Edits to a nanobody against a phage tail tube assembly chaperone

The target was a phage tail tube assembly chaperone from Latilactobacillus, possibly one domain of it. The site was a mostly helical surface of hydrophobic, polar and charged residues, with an adjoining loop.

Target sequence: MVKINLNKELGIKKPFDVKRINKRVEAAYSFQLEGARFELLVEEVQNRTKNIDEKSEADMSEEEQKEIRDEVINFYEKQRDHLRNMMNYIIETVGLNKKQSELLEELEVDETSVLAGKIASIMMGANPDELEENPSPED

Starting nanobody, 113 residues: QVQLQESGGGLVQPGGSLRLSCAASGTNISMQIMGWYRQAPGKERELVASIAGFGRTKYAESVEGRFTISRDNVKNTLYLQMNSLKPEDTAMYYCRDILTLSWGQGTQVTVSS

The predicted pose of the binder on its target:
Amino acid sequence: MVKINLNKELGIKKPFDVKRINKRVEAAYSFQLEGARFELLVEEVQNRTKNIDEKSEADMSEEEQKEIRDEVINFYEKQRDHLRNMMNYIIETVGLNKKQSELLEELEVDETSVLAGKIASIMMGANPDELEENPSPED
Amino acid sequence: QVQLQESGGGLVQPGGSLRLSCAASGTNISMQIMGWYRQAPGKERELVASIAGFGRTKYAESVEGRFTISRDNVKNTLYLQMNSLKPEDTAMYYCRDILTLSWGQGTQVTVSS
């Protein structure tokens, strides 16, 4: 059993007791793999811009413009999917009820990403206390 | 149309700090890949730091540990906190929406005695 404390992130006072069963450990690795694939997409978009100088942006052909639009659409689709995957991962791993899941909808996307990563690390063997070793931040 | 306006540049002594801001309109920076670039005279424009979906950051080796990229999604503003500044950090600094290929006009940072 590990205790997962979501008071800082979601205002839920009581910690969750979560057992590191094989199902949850596997889900953590699958989540990290999907996250790694999303990071490769980010790198692909950044690498496109390394190959475009200032003149190329001004003088792009219709085909190049279409390719960029298609990349943007694909990026937004993958970003939306990754956000849903992060929220589902948190809900299912921690065991949030409906009201608690609604609190998750109120987070900023960056906060959601930090929380999902923390939970995945705990399921893969990280010590929860080490991830929270700032016991008196001045909140 | 995407509009990016940088501010916060200036003259600072070595070892000093500056905070750059980039106010954005026509785009939602939380959904973008945002970056800070810099260009010293006679050199090519280079990526200094980026922040991507869900807050993941990357830094050029020359600034890692000294510079911090961040954003305020409510104000739709990108930041670059620059600490322990060196003369070699002297450059024009540009904000970019990397996903949509948009540039700001730049803000000058000069680090000298």

Residues were numbered sequentially along each chain, not by an antibody scheme. All structures and effects came from computation, not experiment. Each mutant was made from the incumbent, the best design so far, and compared with it.

The first mutant was Ile33→Leu in CDR1, where isoleucine lay against the target's Val42, Val45, Gln46 and Phe75. It was predicted to be a much weaker binder. Leucine kept only Val42 and Phe75, the pose shifted, and contacts elsewhere lapsed, suggesting that its different branching disturbed this arrangement.

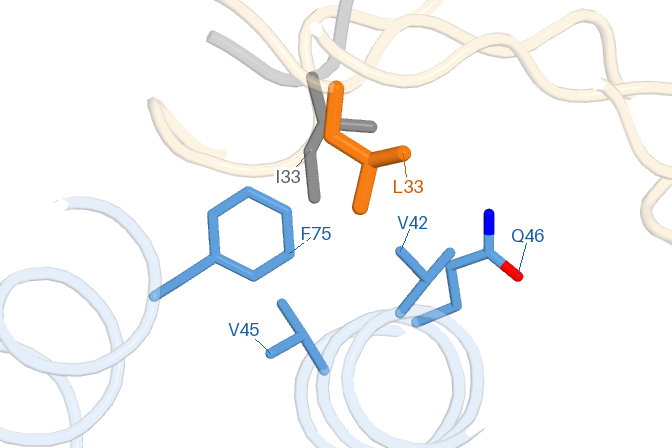
Ile33→Leu near target Val42, Val45, Gln46 and Phe75, with the old side chain gray, the new one orange and target residues blue. Each close-up shows one of several predicted models, with close polar atoms joined by dashes; the text counts only contacts that most of the models share.

Gly55→Phe changed a CDR2 residue whose backbone hydrogen-bonded to the target's Asp110. The modelled complex weakened sharply, and no reliable pose emerged. The loop may have needed glycine's flexibility or small size.

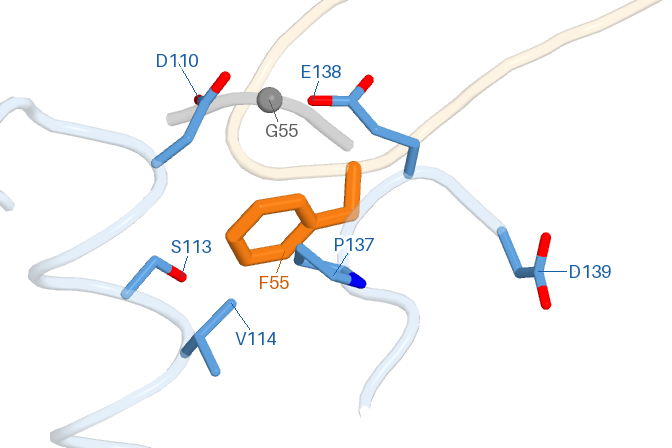
Gly55→Phe near target Asp110, Ser113 and Val114.

Lys58→Tyr replaced a CDR2 lysine salt-bridged to the target's Glu43. On this prediction, binding would be far weaker. The nanobody could not be placed with confidence; perhaps nothing here compensated for the lost charge pair.

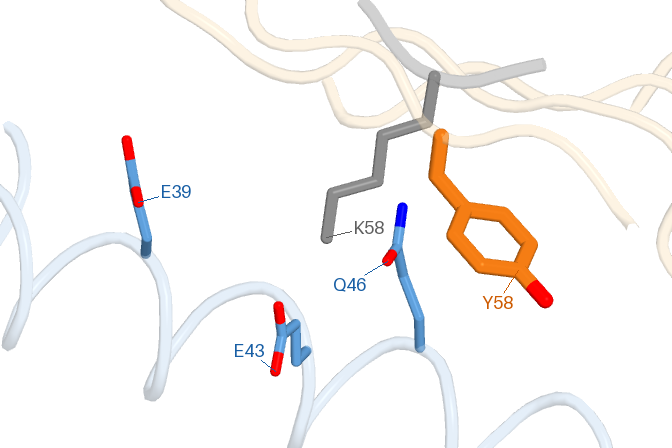
Lys58→Tyr near target Glu39, Glu43 and Gln46.

Next came Met31→Leu + Gly53→Ala + Lys58→Tyr. On the target, Met31 had touched Tyr76 and made a backbone hydrogen bond to Gln79, Gly53 had grazed Gln79, and Lys58 had paired with Glu43. This mutant was probably tighter and became the incumbent. In a shifted pose, Leu31 kept its hydrogen bond and met Val109, Ala53 brushed Gln79 and Asp110, and Tyr58 lay on Gln46 and Lys50. The binder's framework Tyr37 also gained hydrogen bonds to target Thr49 and packing on target Ile52. No single edit could be credited, but the tyrosine at 58 apparently depended on its companions.

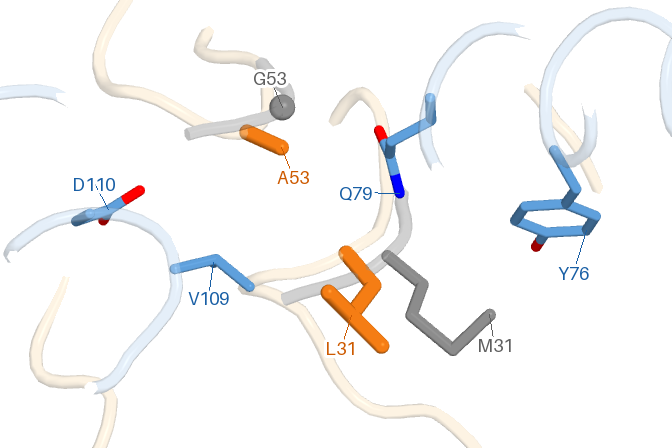
Met31→Leu + Gly53→Ala near target Tyr76, Gln79, Val109 and Asp110.

Phe54→Leu altered a CDR2 residue nestled among the target's Phe38, Gln79, His82, Leu83, Met86, Val109 and Ser113, with its backbone bonded to Asp110. The edit rendered the modelled binder much less sticky, with no dependable pose. Leucine was probably too small to fill this pocket.

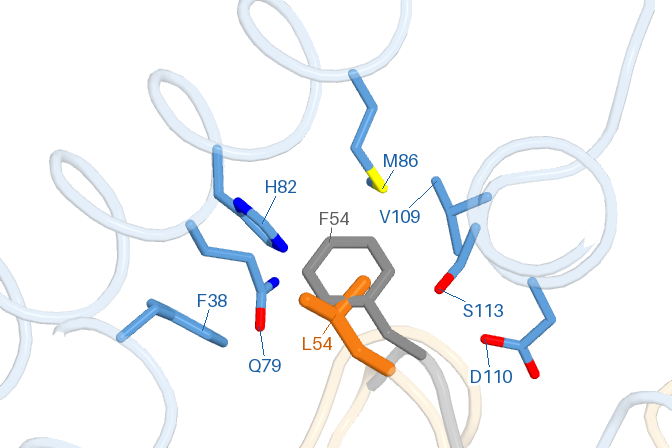
Phe54→Leu, laid onto the earlier design's pose, near target Phe38, His82, Met86 and Val109.

Leu101→Phe enlarged a CDR3 side chain resting on the target's Ile68. Carrying it, the nanobody was probably a far weaker binder. The ring still reached Ile68, but the binder's Tyr58 lost target Lys50 and its Leu99 lost target Tyr76. Despite some new packing elsewhere, the bulk seemed to unsettle the fit.

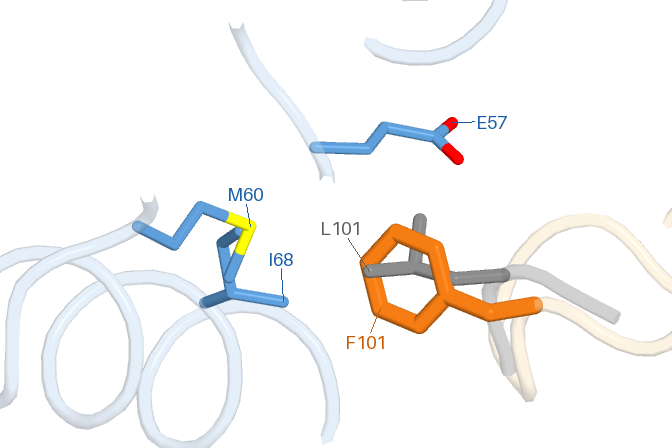
Leu101→Phe near target Glu57, Met60 and Ile68.

Arg96→Met removed a CDR3 salt bridge to the target's Glu57. The mutant was computed to be a roughly equivalent binder, and the incumbent stayed. Methionine only skimmed Thr49 and Glu57, while the binder's Leu47 and Ile98 gained contact with target Gln46. The bridge was either worth little or offset by that packing.

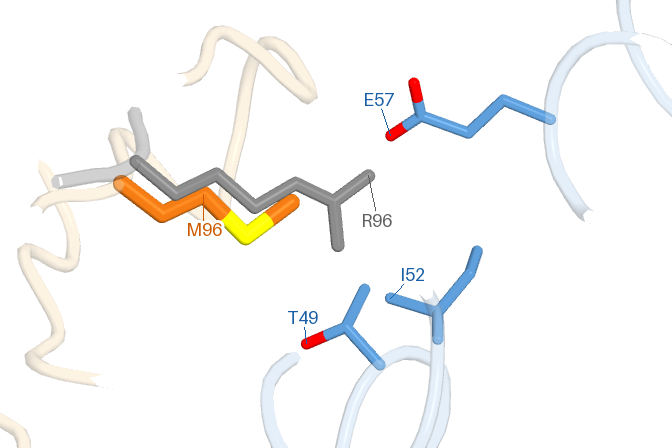
Arg96→Met near target Thr49, Ile52 and Glu57.

Ile98→Leu changed a CDR3 residue in light contact with the target's Val45 and Thr49. The predicted complex weakened. Leucine packed on Gln46 and Thr49, but the binder's Tyr37, Glu44 and Arg45 all lost contacts with target Ile52. The local gain apparently cost the framework its hold on the target loop.

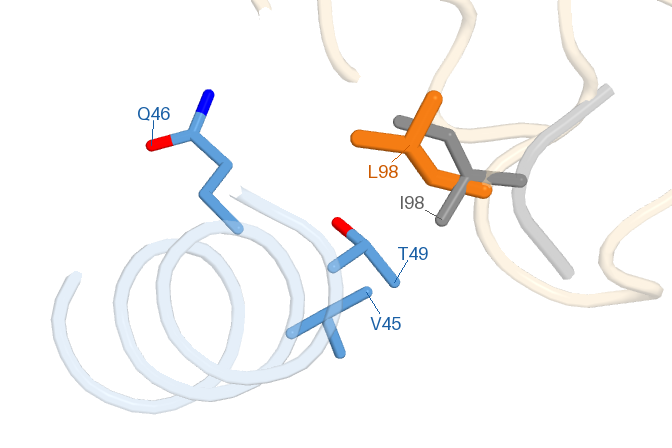
Ile98→Leu near target Val45, Gln46 and Thr49.

Ser30→Trp replaced a CDR1 serine that just reached the target's Val109. Binding was expected to be much weaker, and no convincing pose was found. There may have been no room for so large a ring.

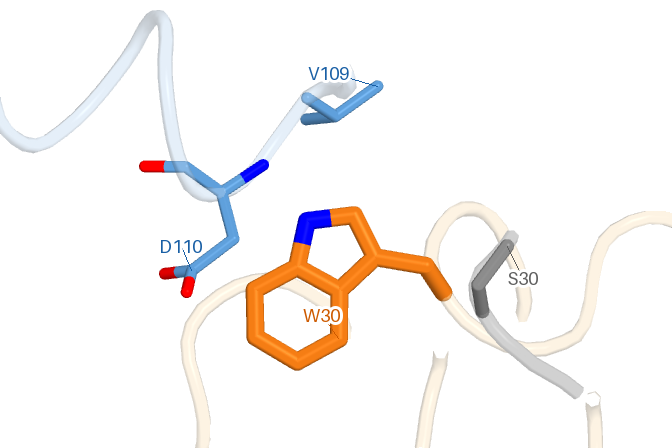
Ser30→Trp near target Val109 and Asp110.

Leu31→Gln + Ser50→Gln + Arg56→Lys followed. On the target, Leu31 had contacted Gln79 and Val109, Ser50 had hydrogen-bonded to Gln46, and Arg56 had packed and salt-bridged with Glu39. The mutant was probably far looser than the incumbent. Its placement was uncertain, and the loss could not be assigned to any one edit.

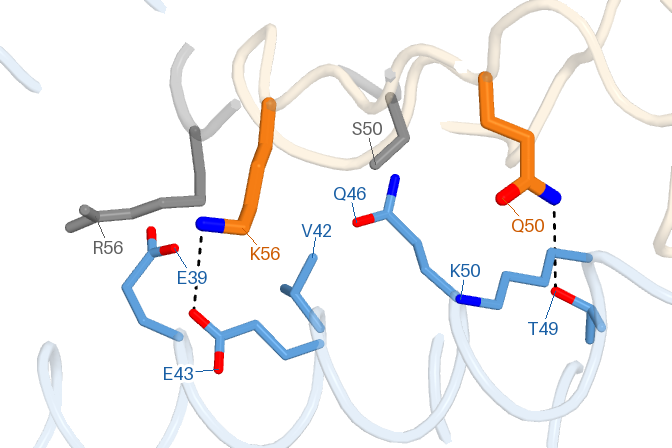
Arg56→Lys + Ser50→Gln near target Glu39, Val42, Glu43 and Gln46.

Ile33→Leu was tried again, with isoleucine now touching the target's Val45 and Phe75. It made the modelled binder stickier and was carried forward. Leucine touched only Val45, while the binder's Leu47 gained target Gln46. These contacts did little to explain the gain, but the pose had shifted since the first attempt, which plausibly changed the shape that fitted.

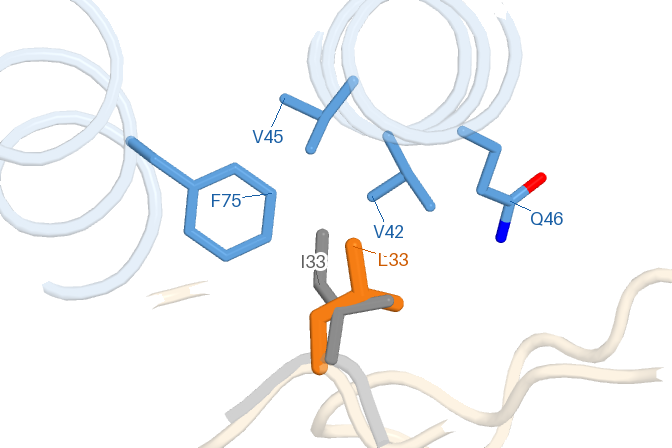
Ile33→Leu near target Val42, Val45, Gln46 and Phe75.

Phe54→Ile changed the residue in the target pocket lined by Phe38, His82, Leu83, Met86 and Val109. With it, the nanobody was probably a much weaker binder and had no trustworthy pose. Like leucine, isoleucine offered hydrophobicity without the broad, flat ring that the pocket seemed to need.

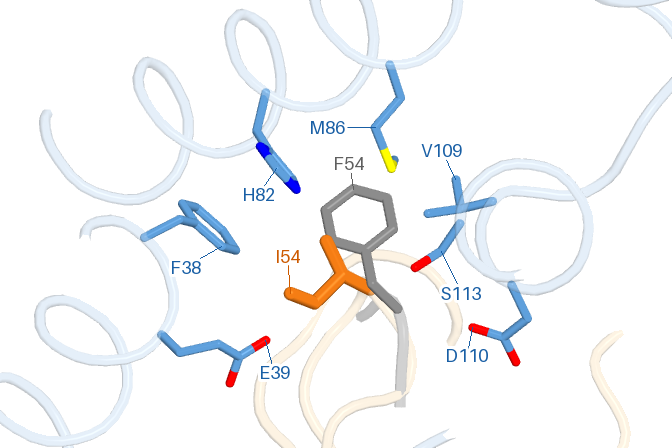
Phe54→Ile near target Phe38, His82, Met86 and Val109.

Gln32→Tyr replaced a CDR1 glutamine hydrogen-bonded to the target's Tyr76. The mutant was predicted to bind far more weakly, and its position on the target was unresolved. A rigid ring perhaps could not reproduce the flexible amide's bond.

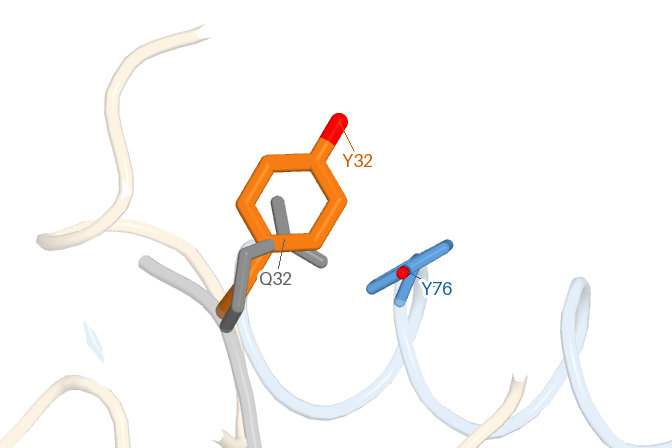
Gln32→Tyr beside target Tyr76.

Ala52→Asn put a polar group where a CDR2 methyl had touched the target's Val42. The computed complex held about as before, and the edit was not kept. Asparagine hydrogen-bonded to target Glu39, but the binder's Leu31 and Leu33 lost their packing on target Val109 and Val45. Gains and losses seemed to cancel.

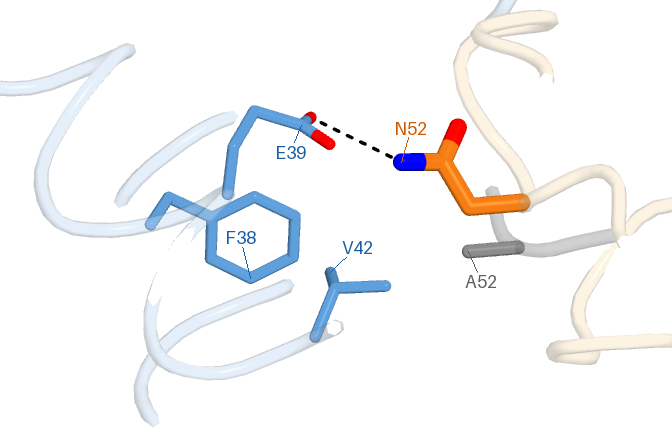
Ala52→Asn near target Phe38, Glu39 and Val42.

Tyr58→Asn shortened a side chain lying on the target's Gln46. By this prediction, binding would weaken greatly. Asparagine hardly reached Gln46, and the binder's Tyr37 lost its hydrogen bonds to target Thr49. The ring at 58 probably helped support the pose adopted since the shift.

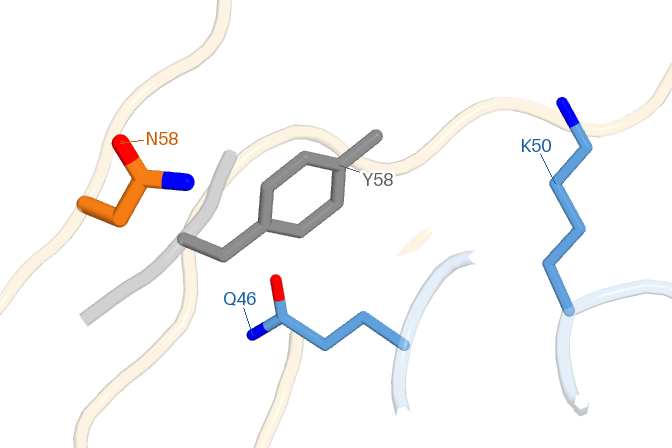
Tyr58→Asn near target Gln46 and Lys50.

Arg56→Ile replaced the CDR2 arginine that packed and salt-bridged with the target's Glu39. This mutant was probably tighter and became the incumbent. Isoleucine kept contact with Glu39 and added Phe38 and Val42. Covering that hydrophobic patch was apparently worth more than the charge pair.

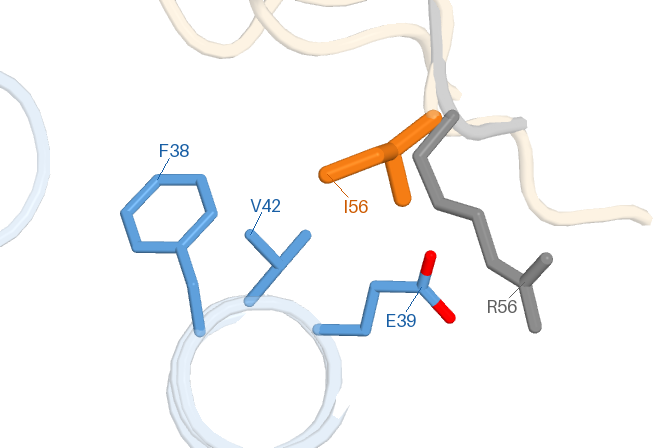
Arg56→Ile near target Phe38, Glu39 and Val42.

Leu31→Ile changed a residue that touched the target's Val109 and bonded through its backbone to Gln79. The modelled binder became much less sticky. Both contacts survived, though the binder's Glu44 lost target Ile52 and Asp53. The contacts did not account for so large a drop.

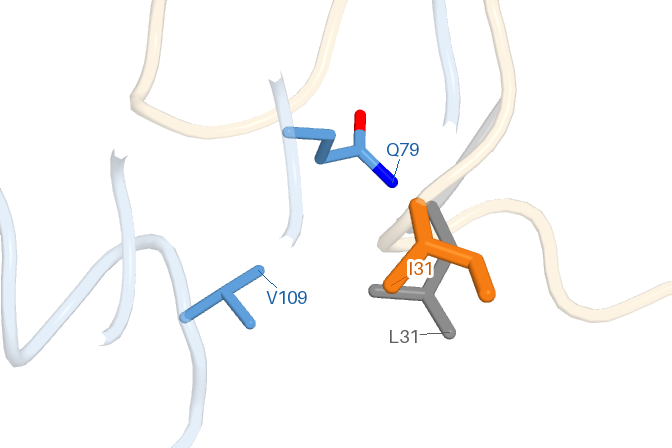
Leu31→Ile near target Gln79 and Val109.

Ala53→Gly + Tyr58→Lys + Leu101→Arg changed residues that packed, respectively, on the target's Gln79, on Gln46 and Lys50, and on Ile68. Carrying these, the nanobody was probably a far weaker binder. Gly53 and Lys58 made only glancing contacts, and the binder's Tyr37 lost target Thr49 and Ile52. Arg101 kept Ile68 and salt-bridged to target Glu71, but sat near the like-charged Arg48. Lost packing and repulsion may both have contributed; the edits could not be separated.

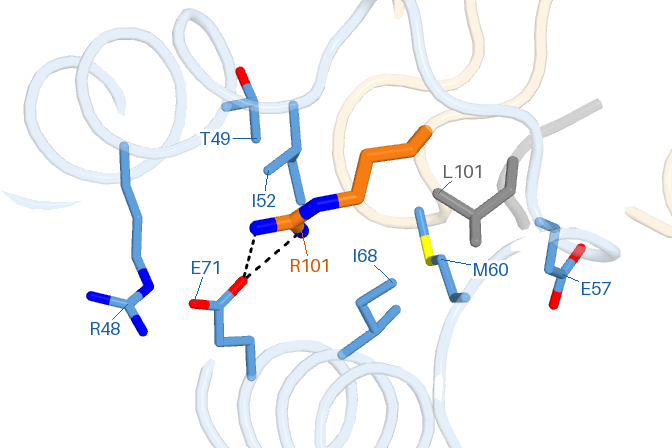
Leu101→Arg near target Arg48, Ile68 and Glu71.

The best design carried Met31→Leu + Ile33→Leu + Gly53→Ala + Arg56→Ile + Lys58→Tyr. It was predicted to bind far better than the start, with a confidently modelled interface.

Final sequence: QVQLQESGGGLVQPGGSLRLSCAASGTNISLQLMGWYRQAPGKERELVASIAAFGITYYAESVEGRFTISRDNVKNTLYLQMNSLKPEDTAMYYCRDILTLSWGQGTQVTVSS

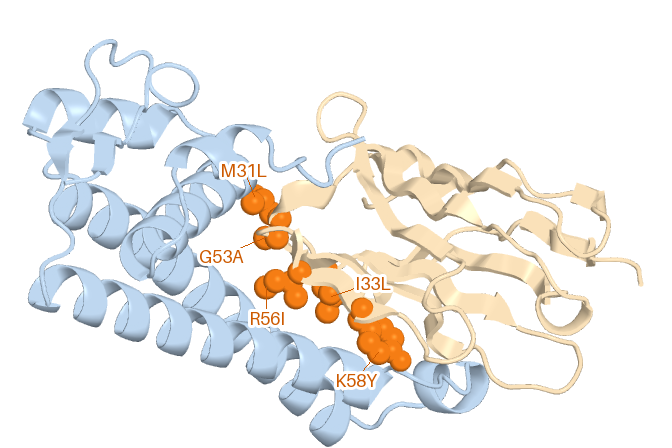
The final complex, with the target pale blue, the binder pale orange and side chains that differ from the start as orange spheres.

The predictions favored an aromatic Phe54 in the target pocket around Phe38, His82 and Met86, followed by glycine at binder position 55. They favored hydrophobic Ile56 over target Phe38 and Val42, and Gln32 bonded to target Tyr76. Tyr58 on target Gln46 and Lys50, and Leu33 on target Val45, were preferred only in the design containing Leu31 and Ala53. The binder's Leu99 and Leu101 covered target Val72, Phe75, Tyr76 and Ile68, while its framework Tyr37, Glu44, Arg45 and Leu47 held the target stretch from Thr49 to Glu54.

Binder positions 52 and 96 tolerated the changes tried. The predictions disfavored large rings at binder positions 30, 32, 55 and 101, smaller aliphatic residues at 54, asparagine at 58, isoleucine at 31 and leucine at 98. Overall, they favored close packing that preserved the framework's hold on the target loop, with each edit judged in its current background.